Interviewer: The target is a STAS domain-containing protein from Aliivibrio, possibly just one domain of it: MPVMDLCEAKADEIQFNGALDRETVPNIWNKLTKWKPNTTQVKVDLAHVNRIDSAGLVLLLHLIEHAKSKNCHIMLTFVPNQLITLIELSNVESLFADHLNNAKVE

The starting nanobody, numbered sequentially along its chain, is: QVQLVESGGGLVQAGGSLRLSCVVSGSIKYLNAMGWYRQAPGKQRELVAAILASGDTKYVDSVKGRFTISKDNAKKTVYLQMNSLKPEDTADYFCNLQNIGDRIRAVWGQGTQVTVSS

Computed backbone of the complex, before any changes:
Amino acid sequence: MPVMDLCEAKADEIQFNGALDRETVPNIWNKLTKWKPNTTQVKVDLAHVNRIDSAGLVLLLHLIEHAKSKNCHIMLTFVPNQLITLIELSNVESLFADHLNNAKVE
Amino acid sequence: QVQLVESGGGLVQAGGSLRLSCVVSGSIKYLNAMGWYRQAPGKQRELVAAILASGDTKYVDSVKGRFTISKDNAKKTVYLQMNSLKPEDTADYFCNLQNIGDRIRAVWGQGTQVTVSS
Repeated sequence: MPVMDLCEAKADEIQFNGALDRETVPNIWNKLTKWKPNTTQVKVDLAHVNRIDSAGLVLLLHLIEHAKSKNCHIMLTFVPNQLITLIELSNVESLFADHLNNAKVE
Repeated sequence: QVQLVESGGGLVQAGGSLRLSCVVSGSIKYLNAMGWYRQAPGKQRELVAAILASGDTKYVDSVKGRFTISKDNAKKTVYLQMNSLKPEDTADYFCNLQNIGDRIRAVWGQGTQVTVSS
């Protein structure tokens, strides 16, 4: 996993790579505060995230609120199971529910 | 109760093929990604392939061009077609989905062993 670019932010997509943790979050957030969406919905691709802790969880919540303030809805894709565990343990499912795509298998 | 049952593992010679199946039972509403993970002895479990409800897929670099993830919604089944197998593909393979029911949680199968001999 290349560590060189932990966050690749485009007007319609954000991709995180590597770690989202207390060591990486401050620099990533500094970059994201300058990001401006150009659409009403932006996909956040987490497929290449290999580590996430509670700082990473908080980063994603701040990103969701930042985008919302700009009339942009974040949709998280390829969510790591580590994040699912953090959401469950932190009792914050309601803060993420509208930001996780759903599919029914009936 | 949501359950995942994998099948299709086994012993195969290098260069061979296997098709893994994962049957989902129970009524579910899940996040739009289902996937296959693998864990070799002494290694951490890693993502192999994922498929979104949209049909979009992602693969770890080491399997691109060799493995194909697919799904059959009518059969509640996710597949992993593994071609051109290499000894480094030897691992336990686990099916995964992220269920949204009473709470958001990961659901895992019991795993199916794939062993690739040289």

Designer: All structures and binding outcomes here are computed predictions, not measurements.

Interviewer: The binder's N96, in CDR3, hydrogen-bonds to the target's N81. Tell me whether N96L leaves the nanobody holding the target more tightly or more weakly than the starting design.

Designer: More weakly, by prediction, and no reliable pose emerges. Leucine's side chain cannot hydrogen-bond, which probably leaves the target's amide short of a partner.

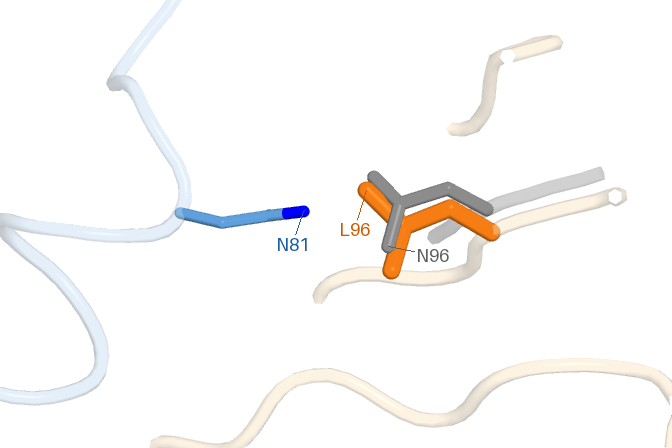
N96L near the target's N81, with the old side chain gray, the new one orange and target residues blue. The close-ups each come from a single predicted structure, whose polar contacts are dashed; the description keeps to bonds found in a majority of the models.

Interviewer: D56, in CDR2, only grazes the target's K43 and F78. D56V would impair recognition: true?

Designer: True, predicted recognition falls sharply, with no dependable pose. Even that glancing acid may matter beside a positively charged lysine.

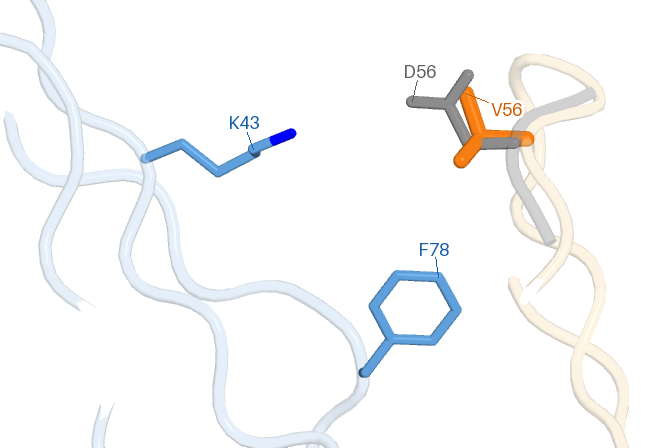
D56V laid onto the earlier pose, with the target's K43 and F78.

Interviewer: Is D56E, at that same lightly touching position, bad news for binding?

Designer: No, predicted binding rises. E56 forms a salt bridge with the target's K43 and rests against F78. The extra methylene probably brings the charge within reach. This becomes the template, our best design so far.

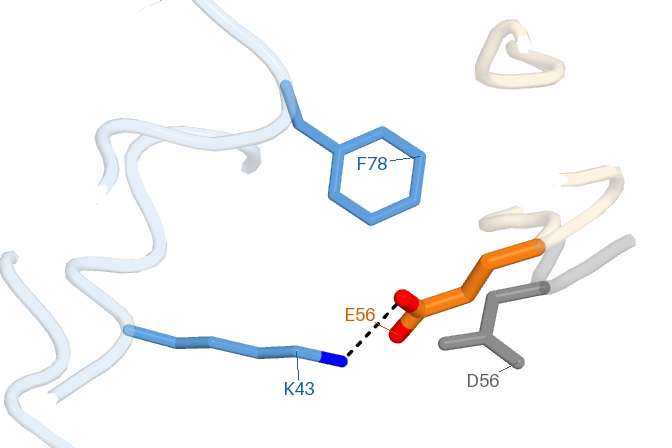
D56E with the target's K43 and F78.

Interviewer: K58, in CDR2, makes a salt bridge with the target's D45 and contacts A47 and F78. Would K58H be preferred over the template?

Designer: No, neither is predicted to bind better. Histidine loses the bridge but lies against the target's A47, H48 and F78, which may compensate. The template keeps lysine.

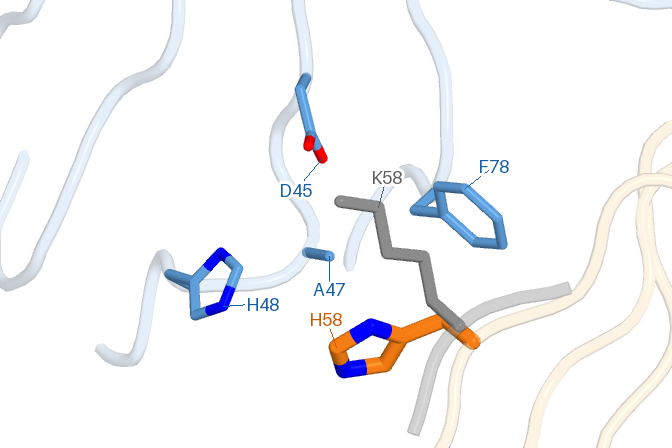
K58H with the target's D45, A47, H48 and F78.

Interviewer: L52, also in CDR2, sits against the target's T77 and F78. Is it correct that L52D outperforms the template?

Designer: Incorrect; it is predicted to underperform. Aspartate keeps the target's F78 but loses T77, although the binder's A53 gains contact with the target's N102 and A103. A short, charged group likely suits this largely nonpolar patch poorly.

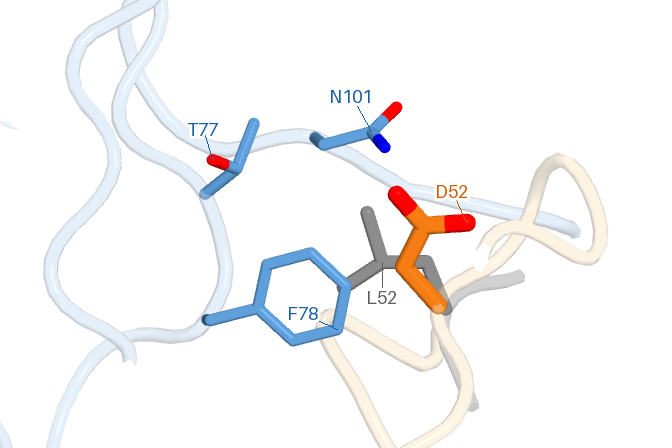
L52D with the target's T77, F78 and N101.

Interviewer: K29, in CDR1, forms a backbone-to-backbone hydrogen bond with the target's V105. Is K29H affinity-enhancing, affinity-reducing or neutral?

Designer: Affinity-reducing, in the model. The backbone bond survives, so the contacts do not explain the drop.

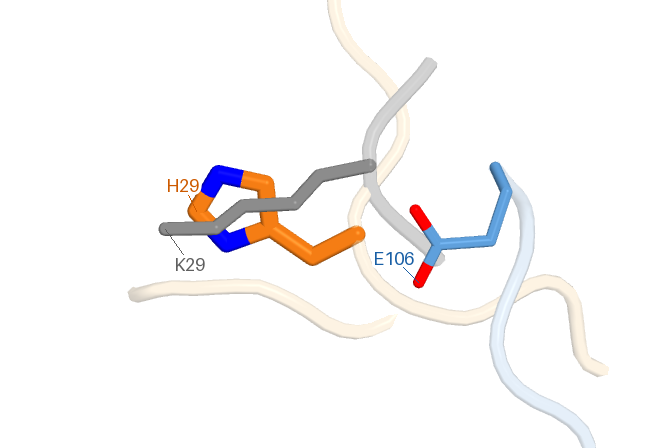
K29H near the target's E106.

Interviewer: N32, in CDR1, hydrogen-bonds to the backbone of the target's N101. Where does N32I leave binding?

Designer: Far better, by prediction. Isoleucine gives up that bond and just brushes the target's I84, L100, N101 and N102. The binder's A53 gains contact with the target's N102 and A103, and the binder's A106 with I84. A nonpolar residue may help the loops settle, though such light contacts hardly explain so large a gain. The template now carries N32I+D56E.

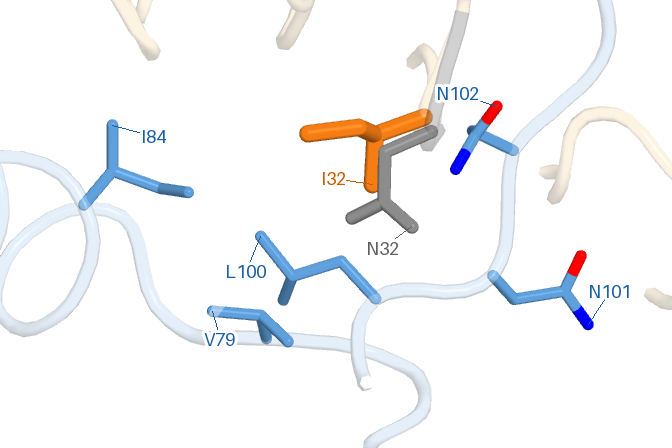
N32I with the target's V79, I84, L100, N101 and N102.

Interviewer: Next door, L31 pairs its backbone with that of the target's A103. Suppose I say L31F impairs recognition?

Designer: The prediction agrees. The backbone hydrogen bond remains, so the cause is unclear; the larger ring may fit less comfortably.

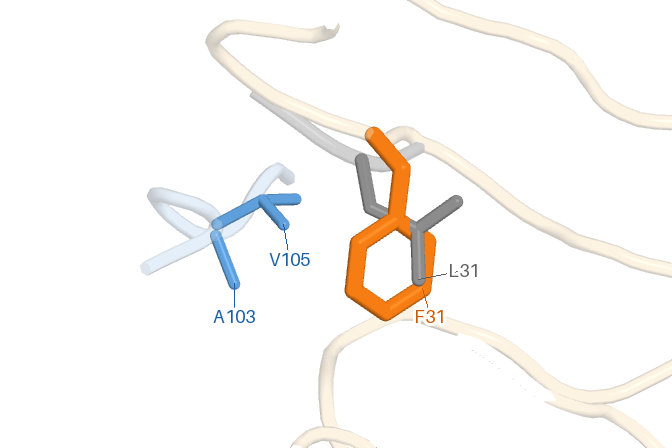
L31F with the target's A103 and V105.

Interviewer: A50, in CDR2, lies against the target's F78. Does A50L spell trouble?

Designer: Yes, predicted binding suffers badly. Leucine still touches the ring, but probably crowds a space that suits a methyl group.

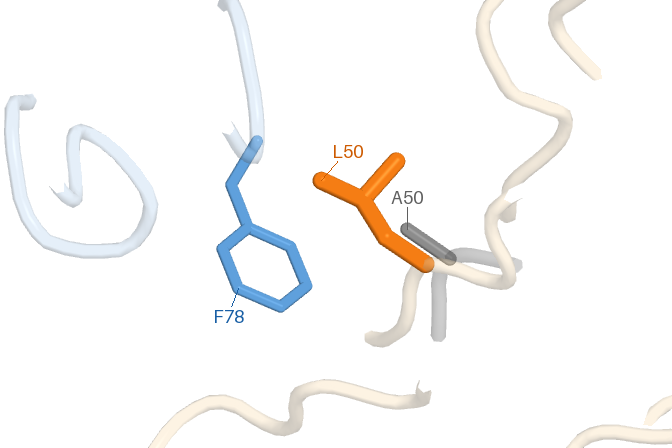
A50L with the target's F78.

Interviewer: Back to L52 and its contacts with the target's T77 and F78. Would L52F be the better choice?

Designer: No, the template is expected to bind far better, and the variant has no convincing pose. Being hydrophobic is apparently not enough; a rigid ring may be the wrong shape.

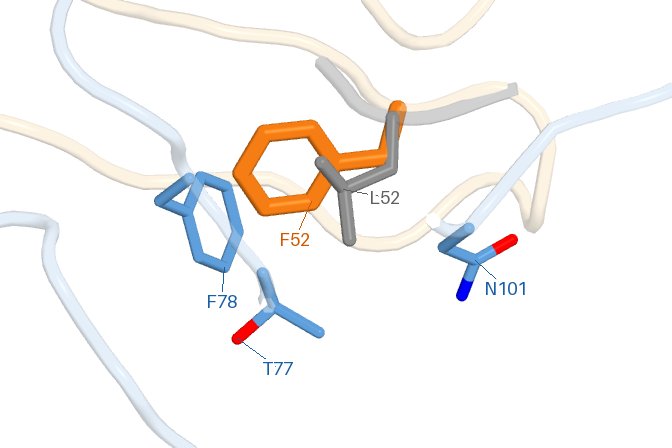
L52F laid onto the earlier pose, with the target's T77, F78 and N101.

Interviewer: Q98, in CDR3, hydrogen-bonds to the target's N81 and V79 backbone, and touches I84. Does Q98R outperform the template?

Designer: No, it falls far short in the prediction, without a trustworthy pose. Arginine is longer and charged, and its side chain only donates hydrogen bonds, so it likely cannot reproduce glutamine's fit.

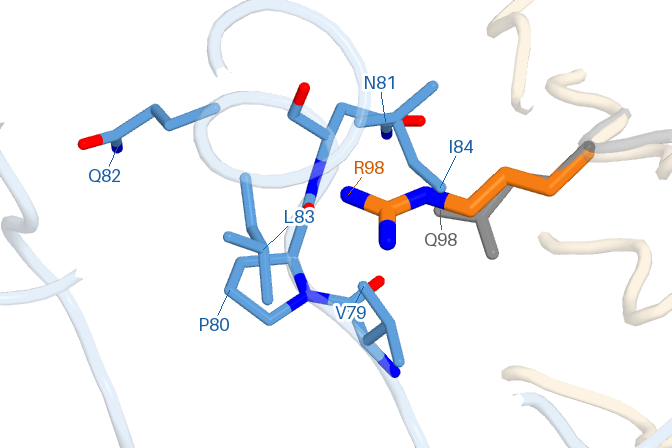
Q98R laid onto the earlier pose, with the target's V79 through I84.

Interviewer: Y30, in CDR1, rests on the target's N102 and K104. How would you classify Y30F?

Designer: Neutral for predicted affinity. Phenylalanine keeps both contacts, suggesting the hydroxyl adds little. The template retains tyrosine.

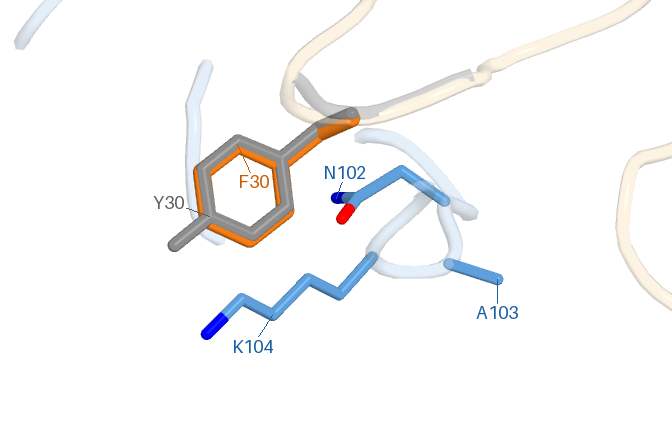
Y30F with the target's N102, A103 and K104.

Interviewer: E56 has its salt bridge with the target's K43 and its contact with F78. How does binding compare with the template after E56Y?

Designer: Much worse, the model says, and the pose becomes uncertain. Tyrosine, like valine, lacks a negative charge, which supports the idea that this position needs an acid.

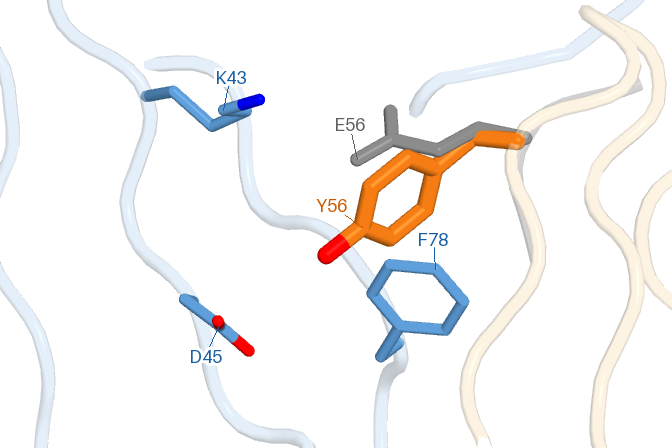
E56Y laid onto the earlier pose, with the target's K43, D45 and F78.

Interviewer: Take L52 again, against the target's T77 and F78. Is it true that L52Y would impair recognition?

Designer: True, according to the prediction. Tyrosine touches the target's F78 but not T77. The binder's Q98 gains packing against the target's N81, but the binder's A50 loses F78, and the salt bridges from its E56 and K58 both disappear. The bulky ring probably shifts CDR2.

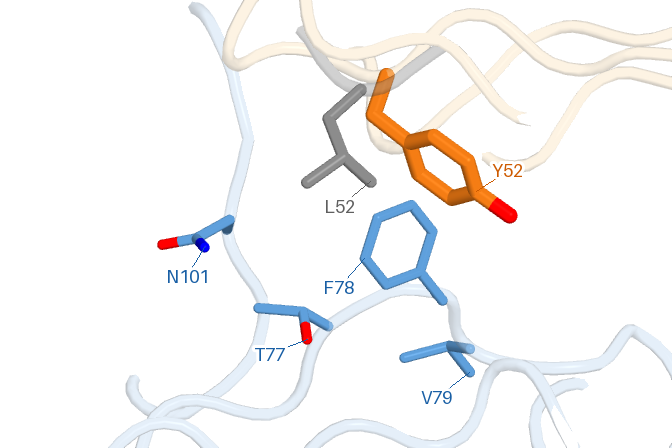
L52Y with the target's T77, F78, V79 and N101.

Interviewer: A33, in CDR1, has no consistent contact with the target. Is A33Q bad news?

Designer: No, good news: predicted binding rises. Glutamine hydrogen-bonds to the backbone of the target's F78 and V79 and leans on F78, while the binder's A106 picks up contact with the target's N81. The longer side chain seems to reach polar groups that alanine cannot. This replacement joins the template.

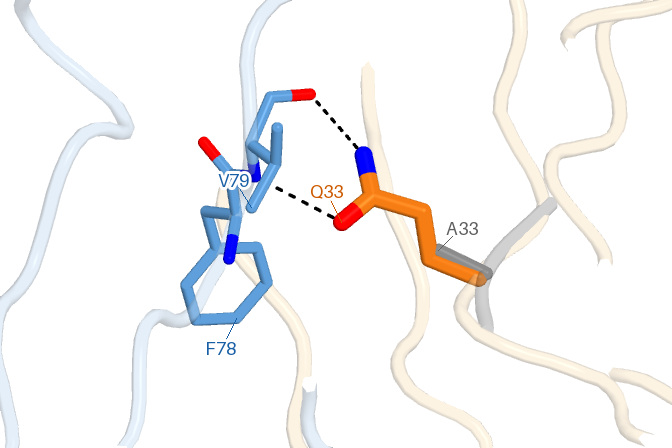
A33Q with the target's F78 and V79.

Interviewer: Y30 still rests on the target's N102 and K104. Would Y30P be preferred?

Designer: No, the template is predicted to bind better. Proline merely skims the target's N101. The binder's I28 and K29 lose their hold on the target's V105, and the binder's A53 loses N102. Proline removes the aromatic ring and restricts the backbone, probably pulling CDR1 out of line.

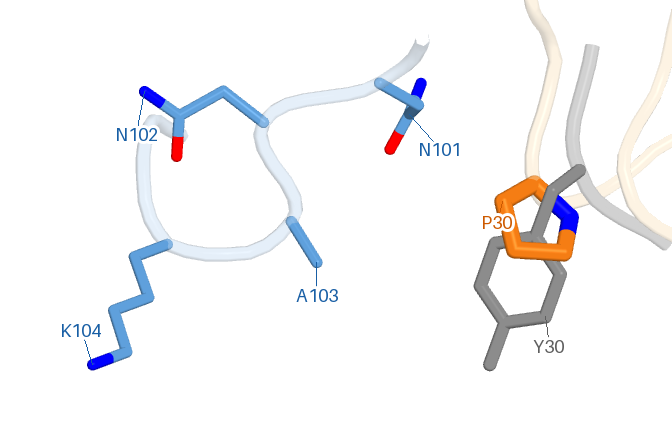
Y30P with the target's N101, N102, A103 and K104.

Interviewer: With L52 still against the target's T77 and F78, is it fair to say L52K outperforms the template?

Designer: No, it underperforms in the model, even though lysine hydrogen-bonds to the target's T77 and keeps contact with F78. Given all the replacements here, leucine's compact, nonpolar shape seems worth more than an added bond.

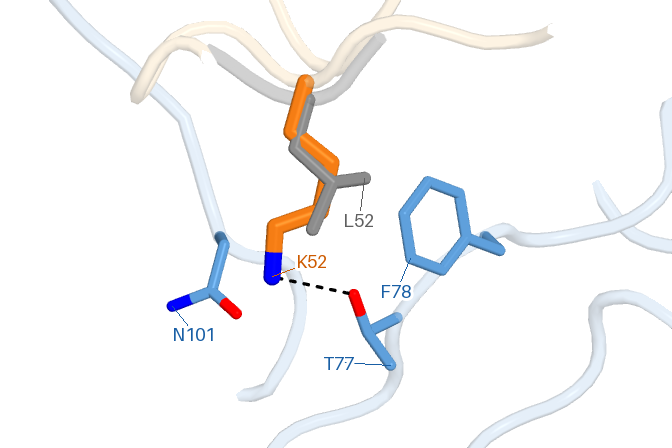
L52K with the target's T77, F78 and N101.

Interviewer: Which design is best overall?

Designer: N32I+A33Q+D56E, which has a confidently modelled interface and is predicted to bind far better than the start. Its sequence is: QVQLVESGGGLVQAGGSLRLSCVVSGSIKYLIQMGWYRQAPGKQRELVAAILASGETKYVDSVKGRFTISKDNAKKTVYLQMNSLKPEDTADYFCNLQNIGDRIRAVWGQGTQVTVSS

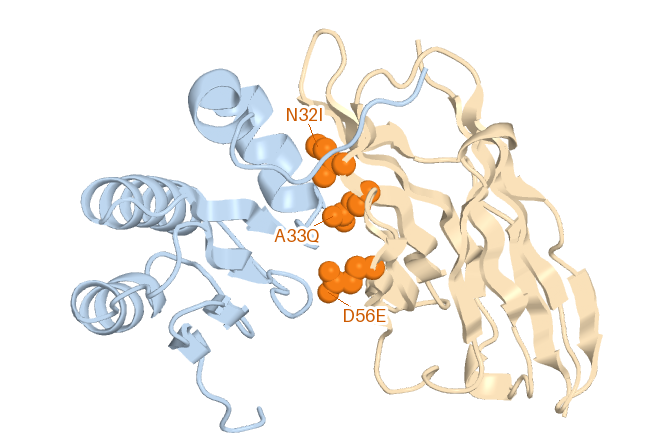
The final complex, target pale blue and binder pale orange, with side chains that differ from the start as orange spheres.

Interviewer: What does this target want from a binder?

Designer: The predictions favor a close fit around the target's F78, supplied by a small A50, a leucine at 52 and a Q33 that reaches the target's backbone. Beside these, they favor glutamate at binder position 56, long enough to pair with the target's K43. The binder's K58 pairs with the target's D45, but histidine does about as well.

Around the target's N81, they favor keeping the binder's amides, N96 and Q98. The binder's Y37 also hydrogen-bonds there, and its R103 and I104 meet the target's E93, though those positions are untested.

Along the target's C-terminal stretch, they favor CDR1 backbone pairing through K29 and L31, an aromatic ring at 30, and isoleucine at 32 against the target's L100.

The things to avoid, by these predictions, are extra bulk at binder positions 31 and 50, rings or charges at 52, an uncharged residue at 56, histidine at 29, proline at 30, and trading the CDR3 amides for leucine at 96 or arginine at 98.